# Side-chain swaps in an antibody against a LysR-type protein

The target was an HTH lysR-type domain-containing protein from Enterobacteriaceae.

Target sequence: MTTSRLHSLDIRLLRAFAVVAEENNISRAAQRLFISQPPLTRHIRHLEAQLGVTLFQRHSKGLILTDAGREVLEMIQPLLVLQNARWRH

Starting antibody Fv, with its heavy chain (HC) and light chain (LC) each numbered sequentially: VH: EVQLVESGPALVKPTQTLTLTCSFSGFSLDTLVSLDSWIRQPPGKALEWLALILQLGKLYYITYSSSLKTRLTISKDTSKSQVVLTMTNMDPVDTATYYCARSGPRGHRRGNGLGLWGRGTLVTVSS VL: QPVLTQPPSASGTPGQRVTISCSGSSSNIGRSKVSWYQQVPGTAPKLLIYGNNKRPSGVPDRFSGSKSATSASLAISGLQSEDEADYYCAAHEYYRTLRLVFGGGTKLTVL

A model of the two together, with the target as the first chain:
Amino acid sequence: MTTSRLHSLDIRLLRAFAVVAEENNISRAAQRLFISQPPLTRHIRHLEAQLGVTLFQRHSKGLILTDAGREVLEMIQPLLVLQNARWRH
Amino acid sequence: EVQLVESGPALVKPTQTLTLTCSFSGFSLDTLVSLDSWIRQPPGKALEWLALILQLGKLYYITYSSSLKTRLTISKDTSKSQVVLTMTNMDPVDTATYYCARSGPRGHRRGNGLGLWGRGTLVTVSS
Amino acid sequence: QPVLTQPPSASGTPGQRVTISCSGSSSNIGRSKVSWYQQVPGTAPKLLIYGNNKRPSGVPDRFSGSKSATSASLAISGLQSEDEADYYCAAHEYYRTLRLVFGGGTKLTVL
């Protein structure tokens, strides 16, 4: 672990965010993460609260990233690679 | 007009602590997502990355060059539009031009590329 | 010793095509997108290529980048006298923590 102040942010929240972004669908993301929808929704809301931004918005065809969500997703990709875990697609 | 400007002492004695400040002007310091780095270049030599600070909303991720980690501290003050680098125990081999650099403004990101650079500040370490 | 290896120099005549290589490893170029920087003597580096092969606004299309396995390449076609500069490749290093690494730089001379 680095000396960064991200200590209050569970890397699992970042992984959950990335999976939801890939699936554009909470139910499918929950299946991929082997959890139910309610805890996944809470993880996303927790992450949004910790960052102080909204990451997703509703669209007629499901969830899509906000502008802030796209920027966060781009910047966390290297951090996700460091954790030696690759998201399954 | 968008600028980053490094400031700090031009001359430092061996063993002293160097503090460099990167000031941003021409746009507000984005508090949502940003990556700021310090890079140095000894005269006539290659660029050497020193440290980065990645801001994700209210949170920060900080890393340092492995060989210099124990001597470096990076911090960020968004209210002052500043990023600060502190380097302890300076030595003549640390004589270099020091640059701050940043991922581009929000909406103009360049992946892992540093699109904005200061002009650099020469720091000479000599007794 | 830079983590990314570049030839220390390159040269060409106006109008020619020159390539500059950048050799890394699986922990950097193999996992990371590559950026390139141009540094005209006496000035700060300028982002020339990002995302392996993308140009920022204002960079002429005669500059192109590519990546294969653990190596990257910058190509400059239609070489011009103002292209005389130092060129650096850069990538993230994915070992224990996220770091940025630069190549040793290539001095390009236009003859």
């Amino acid at each position: 672990m680095t000396t960064s102040r991200l200590h209050s942010l569970d890397i699992r929240l970042l992984r959950a965010f990335a999976v939801v972004a890939e699936e554009n669908n909470i139910s499918r993301a929950a299946q991929r993460l082997f959890i139910s929808q309610p805890p996944l929704t809470r993880h996303i809301r927790h992450l949004e609260a910790q960052l102080g931004v909204t990451l997703f918005q509703r669209h007629s065809k499901g969830l899509i990233l906000t502008d802030a969500g796209r920027e966060v997703l781009e910047m966390i990709q290297p951090l996700l690679v460091l954790q030696n875990a690759r998201w399954r697609h | 007009e968008v600028q980053l400007v490094e400031s700090g002492p031009a001359l430092v004695k061996p063993t002293q602590t160097l503090t460099l400040t990167c000031s941003f002007s021409g746009f507000s310091l984005d508090t949502l997502v940003s990556l700021d780095s310090w890079i140095r270049q000894p005269p006539g030599k290659a660029l050497e990355w020193l440290a980065l600070i990645l801001q994700l909303g209210k949170l920060y991720y900080i890393t340092y060059s492995s060989s210099l980690k124990t001597r470096l501290t990076i911090s960020k003050d968004t209210s002052k539009s500043q990023v600060v680098l502190t380097m302890t125990n300076m030595d003549p081999v640390d004589t270099a031009t020091y640059y701050c650099a940043r991922s581009g403004p929000r909406g103009h990101r360049r992946g892992n590329g540093l699109g904005l650079w200061g002009r650099g500040t020469l720091v000479t370490v000599s007794s | 010793q830079p983590v990314l290896t570049q030839p220390p120099s390159a040269s060409g005549t106006p109008g020619q095509r020159v390539t500059i290589s950048c050799s890394g490893s699986s922990s950097n170029i193999g996992r990371s997108k590559v950026s390139w920087y141009q540094q005209v003597p006496g000035t700060a580096p300028k982002l020339l290529i990002y995302g392996n092969n993308k140009r920022p606004s204002g960079v002429p299309d005669r500059f192109s980048g590519s990546k294969s396995a653990t190596s990257a390449s910058l190509a400059i076609s239609g070489l011009q006298s103002e292209d005389e500069a130092d060129y650096y490749c850069a990538a993230h290093e994915y070992y224990r923590t996220l770091r940025l690494v630069f190549g040793g730089g290539t001095k390009l001379t236009v003859l």

All structures and binding effects described here were computed, and none was measured.

## HC G107R

We began at HC Gly107, which only grazed target Glu71. With arginine there, computed binding stayed about level. The arginine found no lasting partner. HC Asn112 gained target Pro78, while some contacts with target Leu6 and Met75 disappeared. The starting antibody remained the baseline.

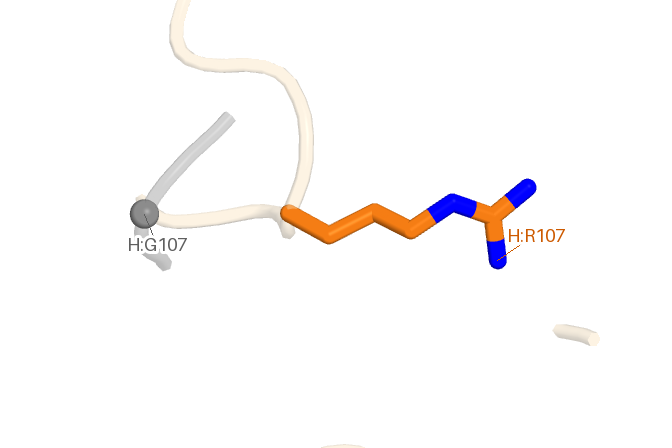
HC G107R, with no target residue near enough to draw; close-ups show old side chains in gray, new ones in orange and target residues in blue. Only one of the repeated predictions is pictured each time, with dashes for its possible hydrogen bonds; the description keeps to bonds found in a majority of the models.

## HC L54Y, HC Y60E and LC Y95W

HC Leu54 lay against target Met75 and Leu79, HC Tyr60 shared a backbone hydrogen bond with target Leu6, and LC Tyr95 brushed target Leu82. Swapping all three sent computed binding sharply down. The antibody could not be placed reliably, so no contacts explained the loss.

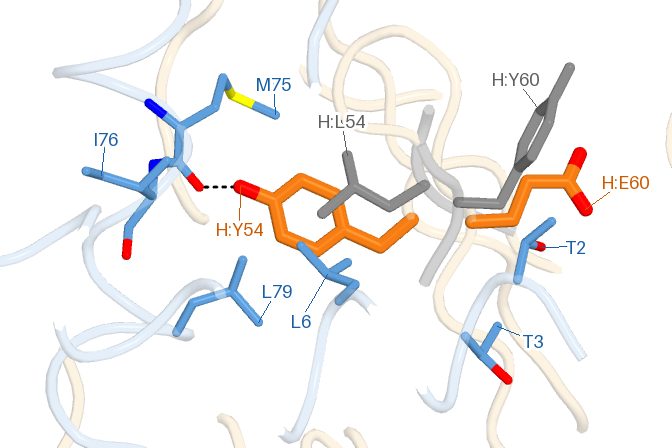
HC Y60E and L54Y near target Leu6, Met75, Ile76 and Leu79.

## HC L56Y, HC Y61F and LC T97V

Back on the baseline, HC Leu56 touched target Leu6 and Ile76, HC Tyr61 met target Leu6 and Leu79, and LC Thr97 skimmed target Leu82. This design was predicted to impair binding severely. No dependable complex emerged, and the blame could not be divided among the swaps.

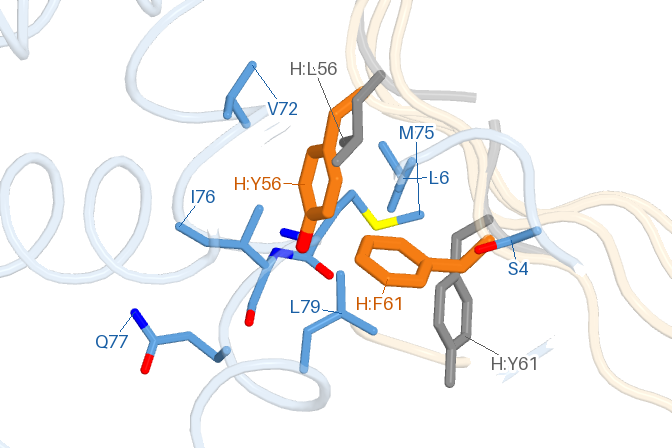
HC L56Y and Y61F on the baseline complex, with target Leu6, Ile76 and Leu79.

## HC L56F, HC R106P and LC R96Y

Here HC Leu56 changed along with HC Arg106, which formed a salt bridge to target Glu71, and LC Arg96, at the edge of target Leu82. Computed binding fell steeply, leaving no trustworthy arrangement. Proline cannot make that salt bridge, but either new ring might also have been responsible.

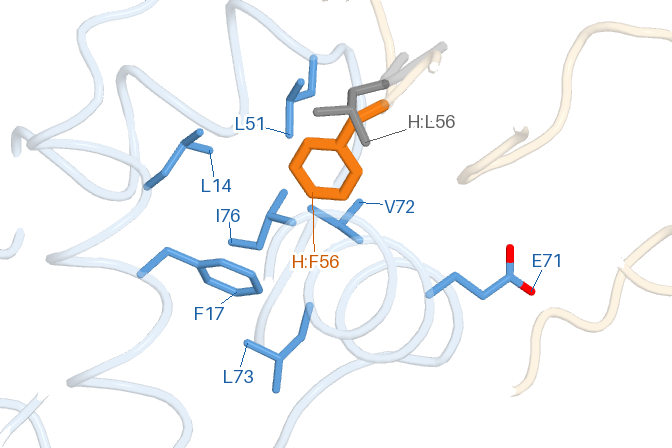
HC L56F on the baseline complex, among target Leu14, Leu51, Val72 and Ile76.

## HC L56E

What about swapping only HC Leu56, the neighbor of target Leu6 and Ile76? Glutamate was predicted to impair binding greatly. There was no reliable structure to inspect, but a charge probably sat poorly among those hydrophobic residues.

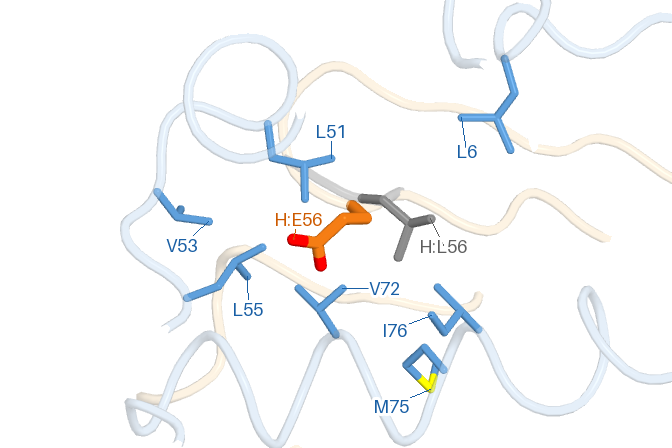
HC L56E on the baseline complex, beside target Leu6, Leu51, Val72 and Ile76.

## HC L54N, HC Y61S and LC Y94F

HC Leu54 and HC Tyr61 both leaned on target Leu79, while LC Tyr94 covered target Pro78, Val81 and Leu82. With these swaps, computed binding went far down and the antibody's placement became uncertain. Small polar residues may have given up hydrophobic packing, though no swap was tested alone.

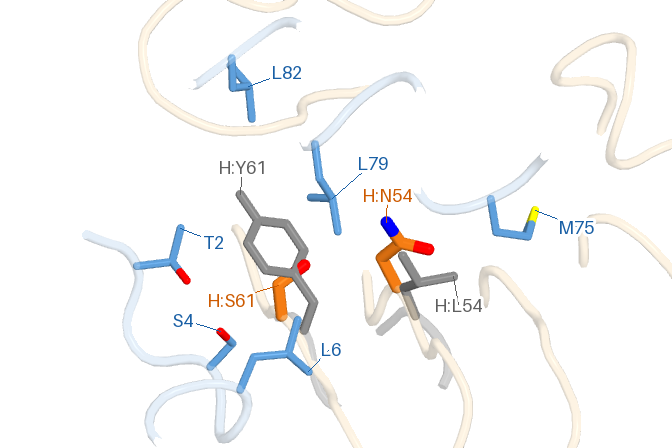
HC Y61S and L54N on the baseline complex, with target Leu6, Met75 and Leu79.

## HC L56I, HC Y60N and LC L98A

This design changed HC Leu56 and HC Tyr60, both partners of target Leu6, plus LC Leu98, which rested on target Pro78. Computed binding went down.

The antibody shifted. HC Ile56 met target Leu51 and Val72, HC Asn60 hydrogen-bonded to the backbone of target His7 and Leu9, and LC Ala98 touched target Pro78 and Leu82. HC Tyr61 lost target Leu6. The new hydrogen bonds apparently did not repay the rearrangement.

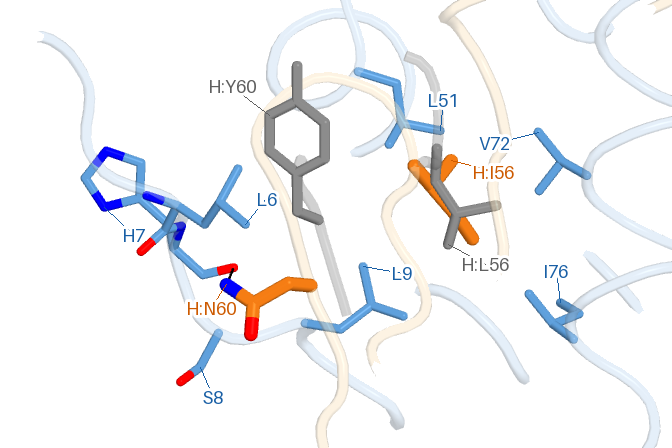
HC Y60N and L56I with target Leu6, His7, Leu9, Leu51 and Val72.

## HC V33H

HC Val33 nestled against target Glu71, Val72 and Met75. Histidine left predicted binding essentially unchanged. It kept Glu71 and Met75 but not Val72. Elsewhere, LC Arg96 gained a backbone hydrogen bond to target Arg86, perhaps offsetting lost contacts with target Leu6 and Met75. The starting antibody was still the baseline.

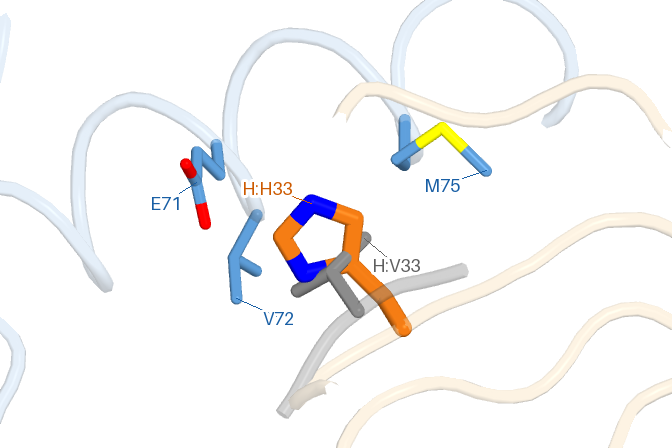
HC V33H beside target Glu71, Val72 and Met75.

## HC L54F

Next, HC Leu54, lying on target Met75 and Leu79, became phenylalanine. Computed binding went up, and this design became the baseline.

The ring kept both partners and added target Ile76 and Trp87. As the antibody shifted, HC Leu32 gained target Val72 and HC Leu56 reached target Leu14 and Leu51, although some contacts with target Leu6 and Met75 were lost. A larger nonpolar side chain probably filled this hydrophobic patch better. The earlier tyrosine design might have suffered from its hydroxyl or from its companion swaps.

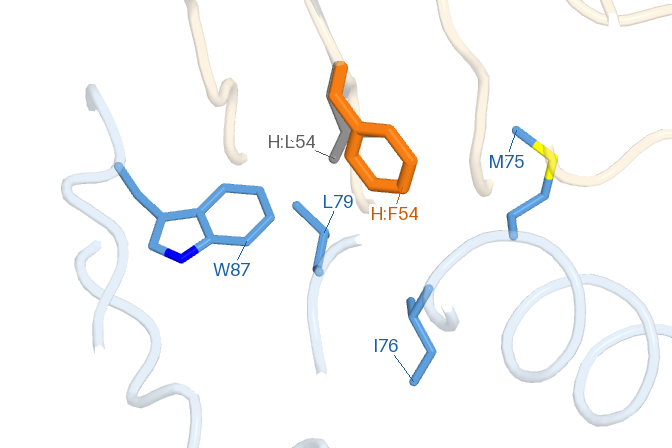
HC L54F among target Met75, Ile76, Leu79 and Trp87.

## HC V33N, HC L59H and LC H92N

On the new baseline, HC Val33 retained its partners, HC Leu59 touched target Leu6, His7, Leu9 and Trp87, and LC His92 met target Pro78. Together the swaps were predicted to impair binding heavily.

Both asparagines hardly reached the target. HC His59 lay against target Trp87 and His89 but left the leucines, and the salt bridge from HC Arg106 to target Glu71 broke. Thinner packing at several sites was the likely cause.

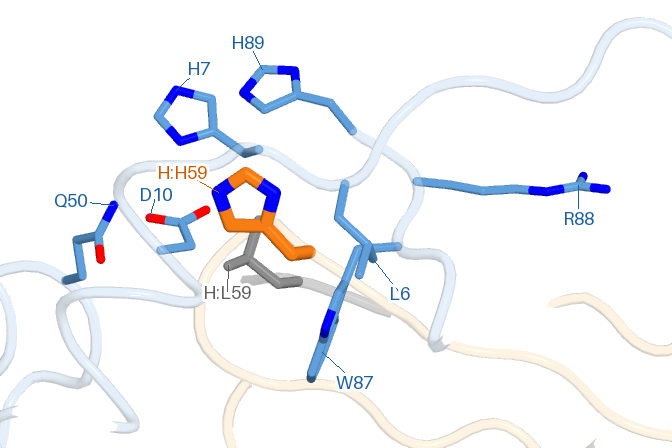
HC L59H with target Leu6, His7, Trp87 and His89.

## LC R99Q

LC Arg99 had no persistent contact with the target. When it became glutamine, computed binding dropped. The glutamine had no partner either, but the antibody moved, and HC Phe54, Leu56 and Leu59 all lost target Trp87, despite new contacts from HC Asn112. The arginine may have supported the binding geometry indirectly.

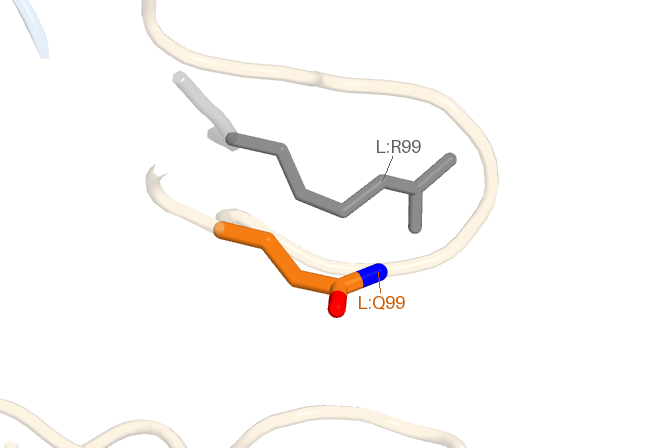
LC R99Q, with no target residue close enough to show.

## HC F54I

HC Phe54 spanned target Met75, Ile76, Leu79 and Trp87. Isoleucine in its place was predicted to impair binding. The antibody shifted, and the new side chain held only Met75. Like the original leucine, it probably lacked the ring's reach, so phenylalanine stayed.

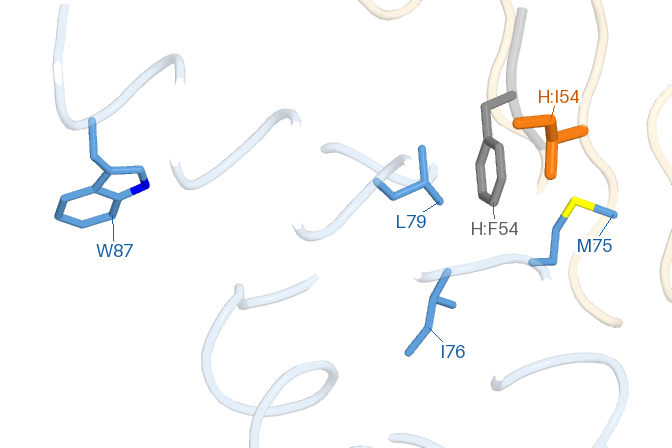
HC F54I with target Met75, Ile76, Leu79 and Trp87.

## HC G107F, HC N112G and HC G113D

HC Gly107, Asn112 and Gly113 all sat in CDR-H3, none steadily touching the target. The combination was predicted to improve binding and became the baseline.

HC Gly112 just grazed target Pro78, and the other two still had no lasting partner, so contacts did not explain the gain. The loop's shape or flexibility may have changed, but no single swap could take the credit.

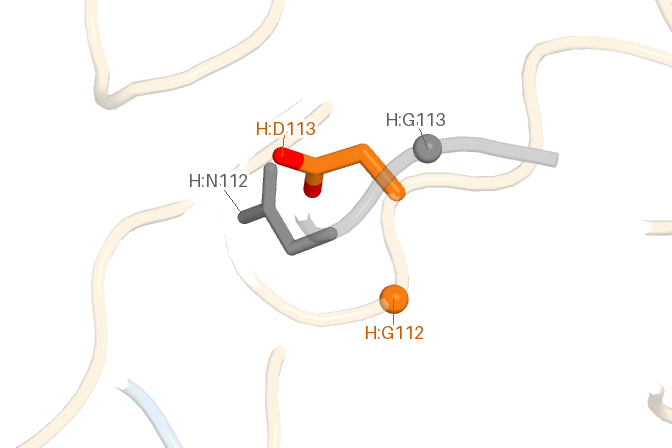
HC N112G and G113D, with no target residue within drawing distance.

## HC S34D, HC R110Q and LC R31P

HC Ser34 brushed target Met75, and HC Arg110 skimmed target Glu74. LC Arg31 lay against target Val81 and hydrogen-bonded to its backbone. After these swaps, computed binding declined.

HC Gln110 gained a hydrogen bond to target Glu74, but HC Asp34 had no steady partner, and LC Pro31 touched target Val81 without the hydrogen bond. The antibody also shifted, taking HC Phe54, Leu56 and Leu59 off target Trp87. Those losses probably outweighed the gains.

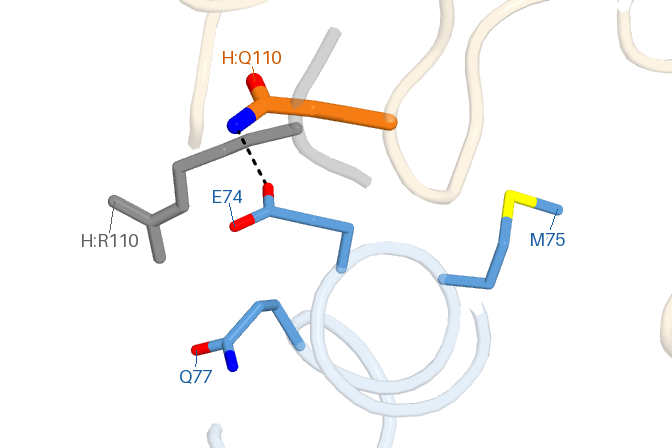
HC R110Q near target Glu74, Met75 and Gln77.

## HC G111V

HC Gly111 lightly touched target Glu74, Met75 and Pro78. Valine brought computed binding down. It settled against Pro78, but HC Leu32 lost target Leu51 and LC Arg31 lost its hydrogen bond to target Val81. Glycine's small size or flexibility may have helped seat the surrounding loops.

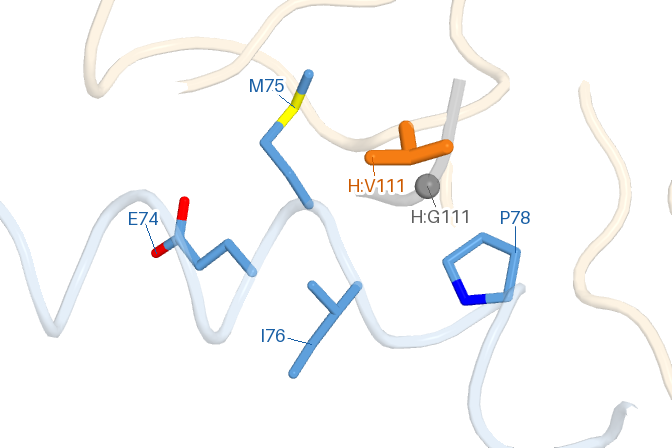
HC G111V beside target Glu74, Met75, Ile76 and Pro78.

## HC L54F, G107F, N112G and G113D together

The best design carried these four swaps. Its predicted binding was far better than the starting antibody's, and its interface was modelled with confidence.

Final sequence: VH: EVQLVESGPALVKPTQTLTLTCSFSGFSLDTLVSLDSWIRQPPGKALEWLALIFQLGKLYYITYSSSLKTRLTISKDTSKSQVVLTMTNMDPVDTATYYCARSGPRFHRRGGDLGLWGRGTLVTVSS VL: QPVLTQPPSASGTPGQRVTISCSGSSSNIGRSKVSWYQQVPGTAPKLLIYGNNKRPSGVPDRFSGSKSATSASLAISGLQSEDEADYYCAAHEYYRTLRLVFGGGTKLTVL

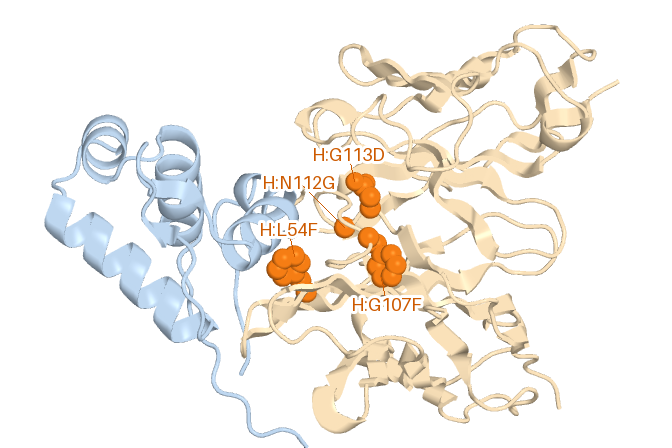
The whole final complex, with the target pale blue, the antibody pale orange and the changed side chains as orange spheres.

What did this target want? The predictions favored broad hydrophobic packing from CDR-H2. The clearest preference was phenylalanine at HC 54, against target Met75, Ile76, Leu79 and Trp87. HC Leu56, Leu59 and Tyr61 joined it around target Trp87, and designs that lost that cluster had lower computed binding.

Nonpolar HC Leu32 and Val33 covered the area around target Val72. LC His92, Tyr94 and Leu98 gathered on target Pro78, while LC Arg31 hydrogen-bonded to the backbone of target Val81. The predictions also favored residues with little direct contact: HC Gly111, LC Arg99 and the three CDR-H3 swaps as a set.

They disfavored glutamate at HC 56, isoleucine at HC 54 and valine at HC 111. Combinations that put polar side chains in place of hydrophobic ones also fared poorly, as did every design that replaced HC Leu56.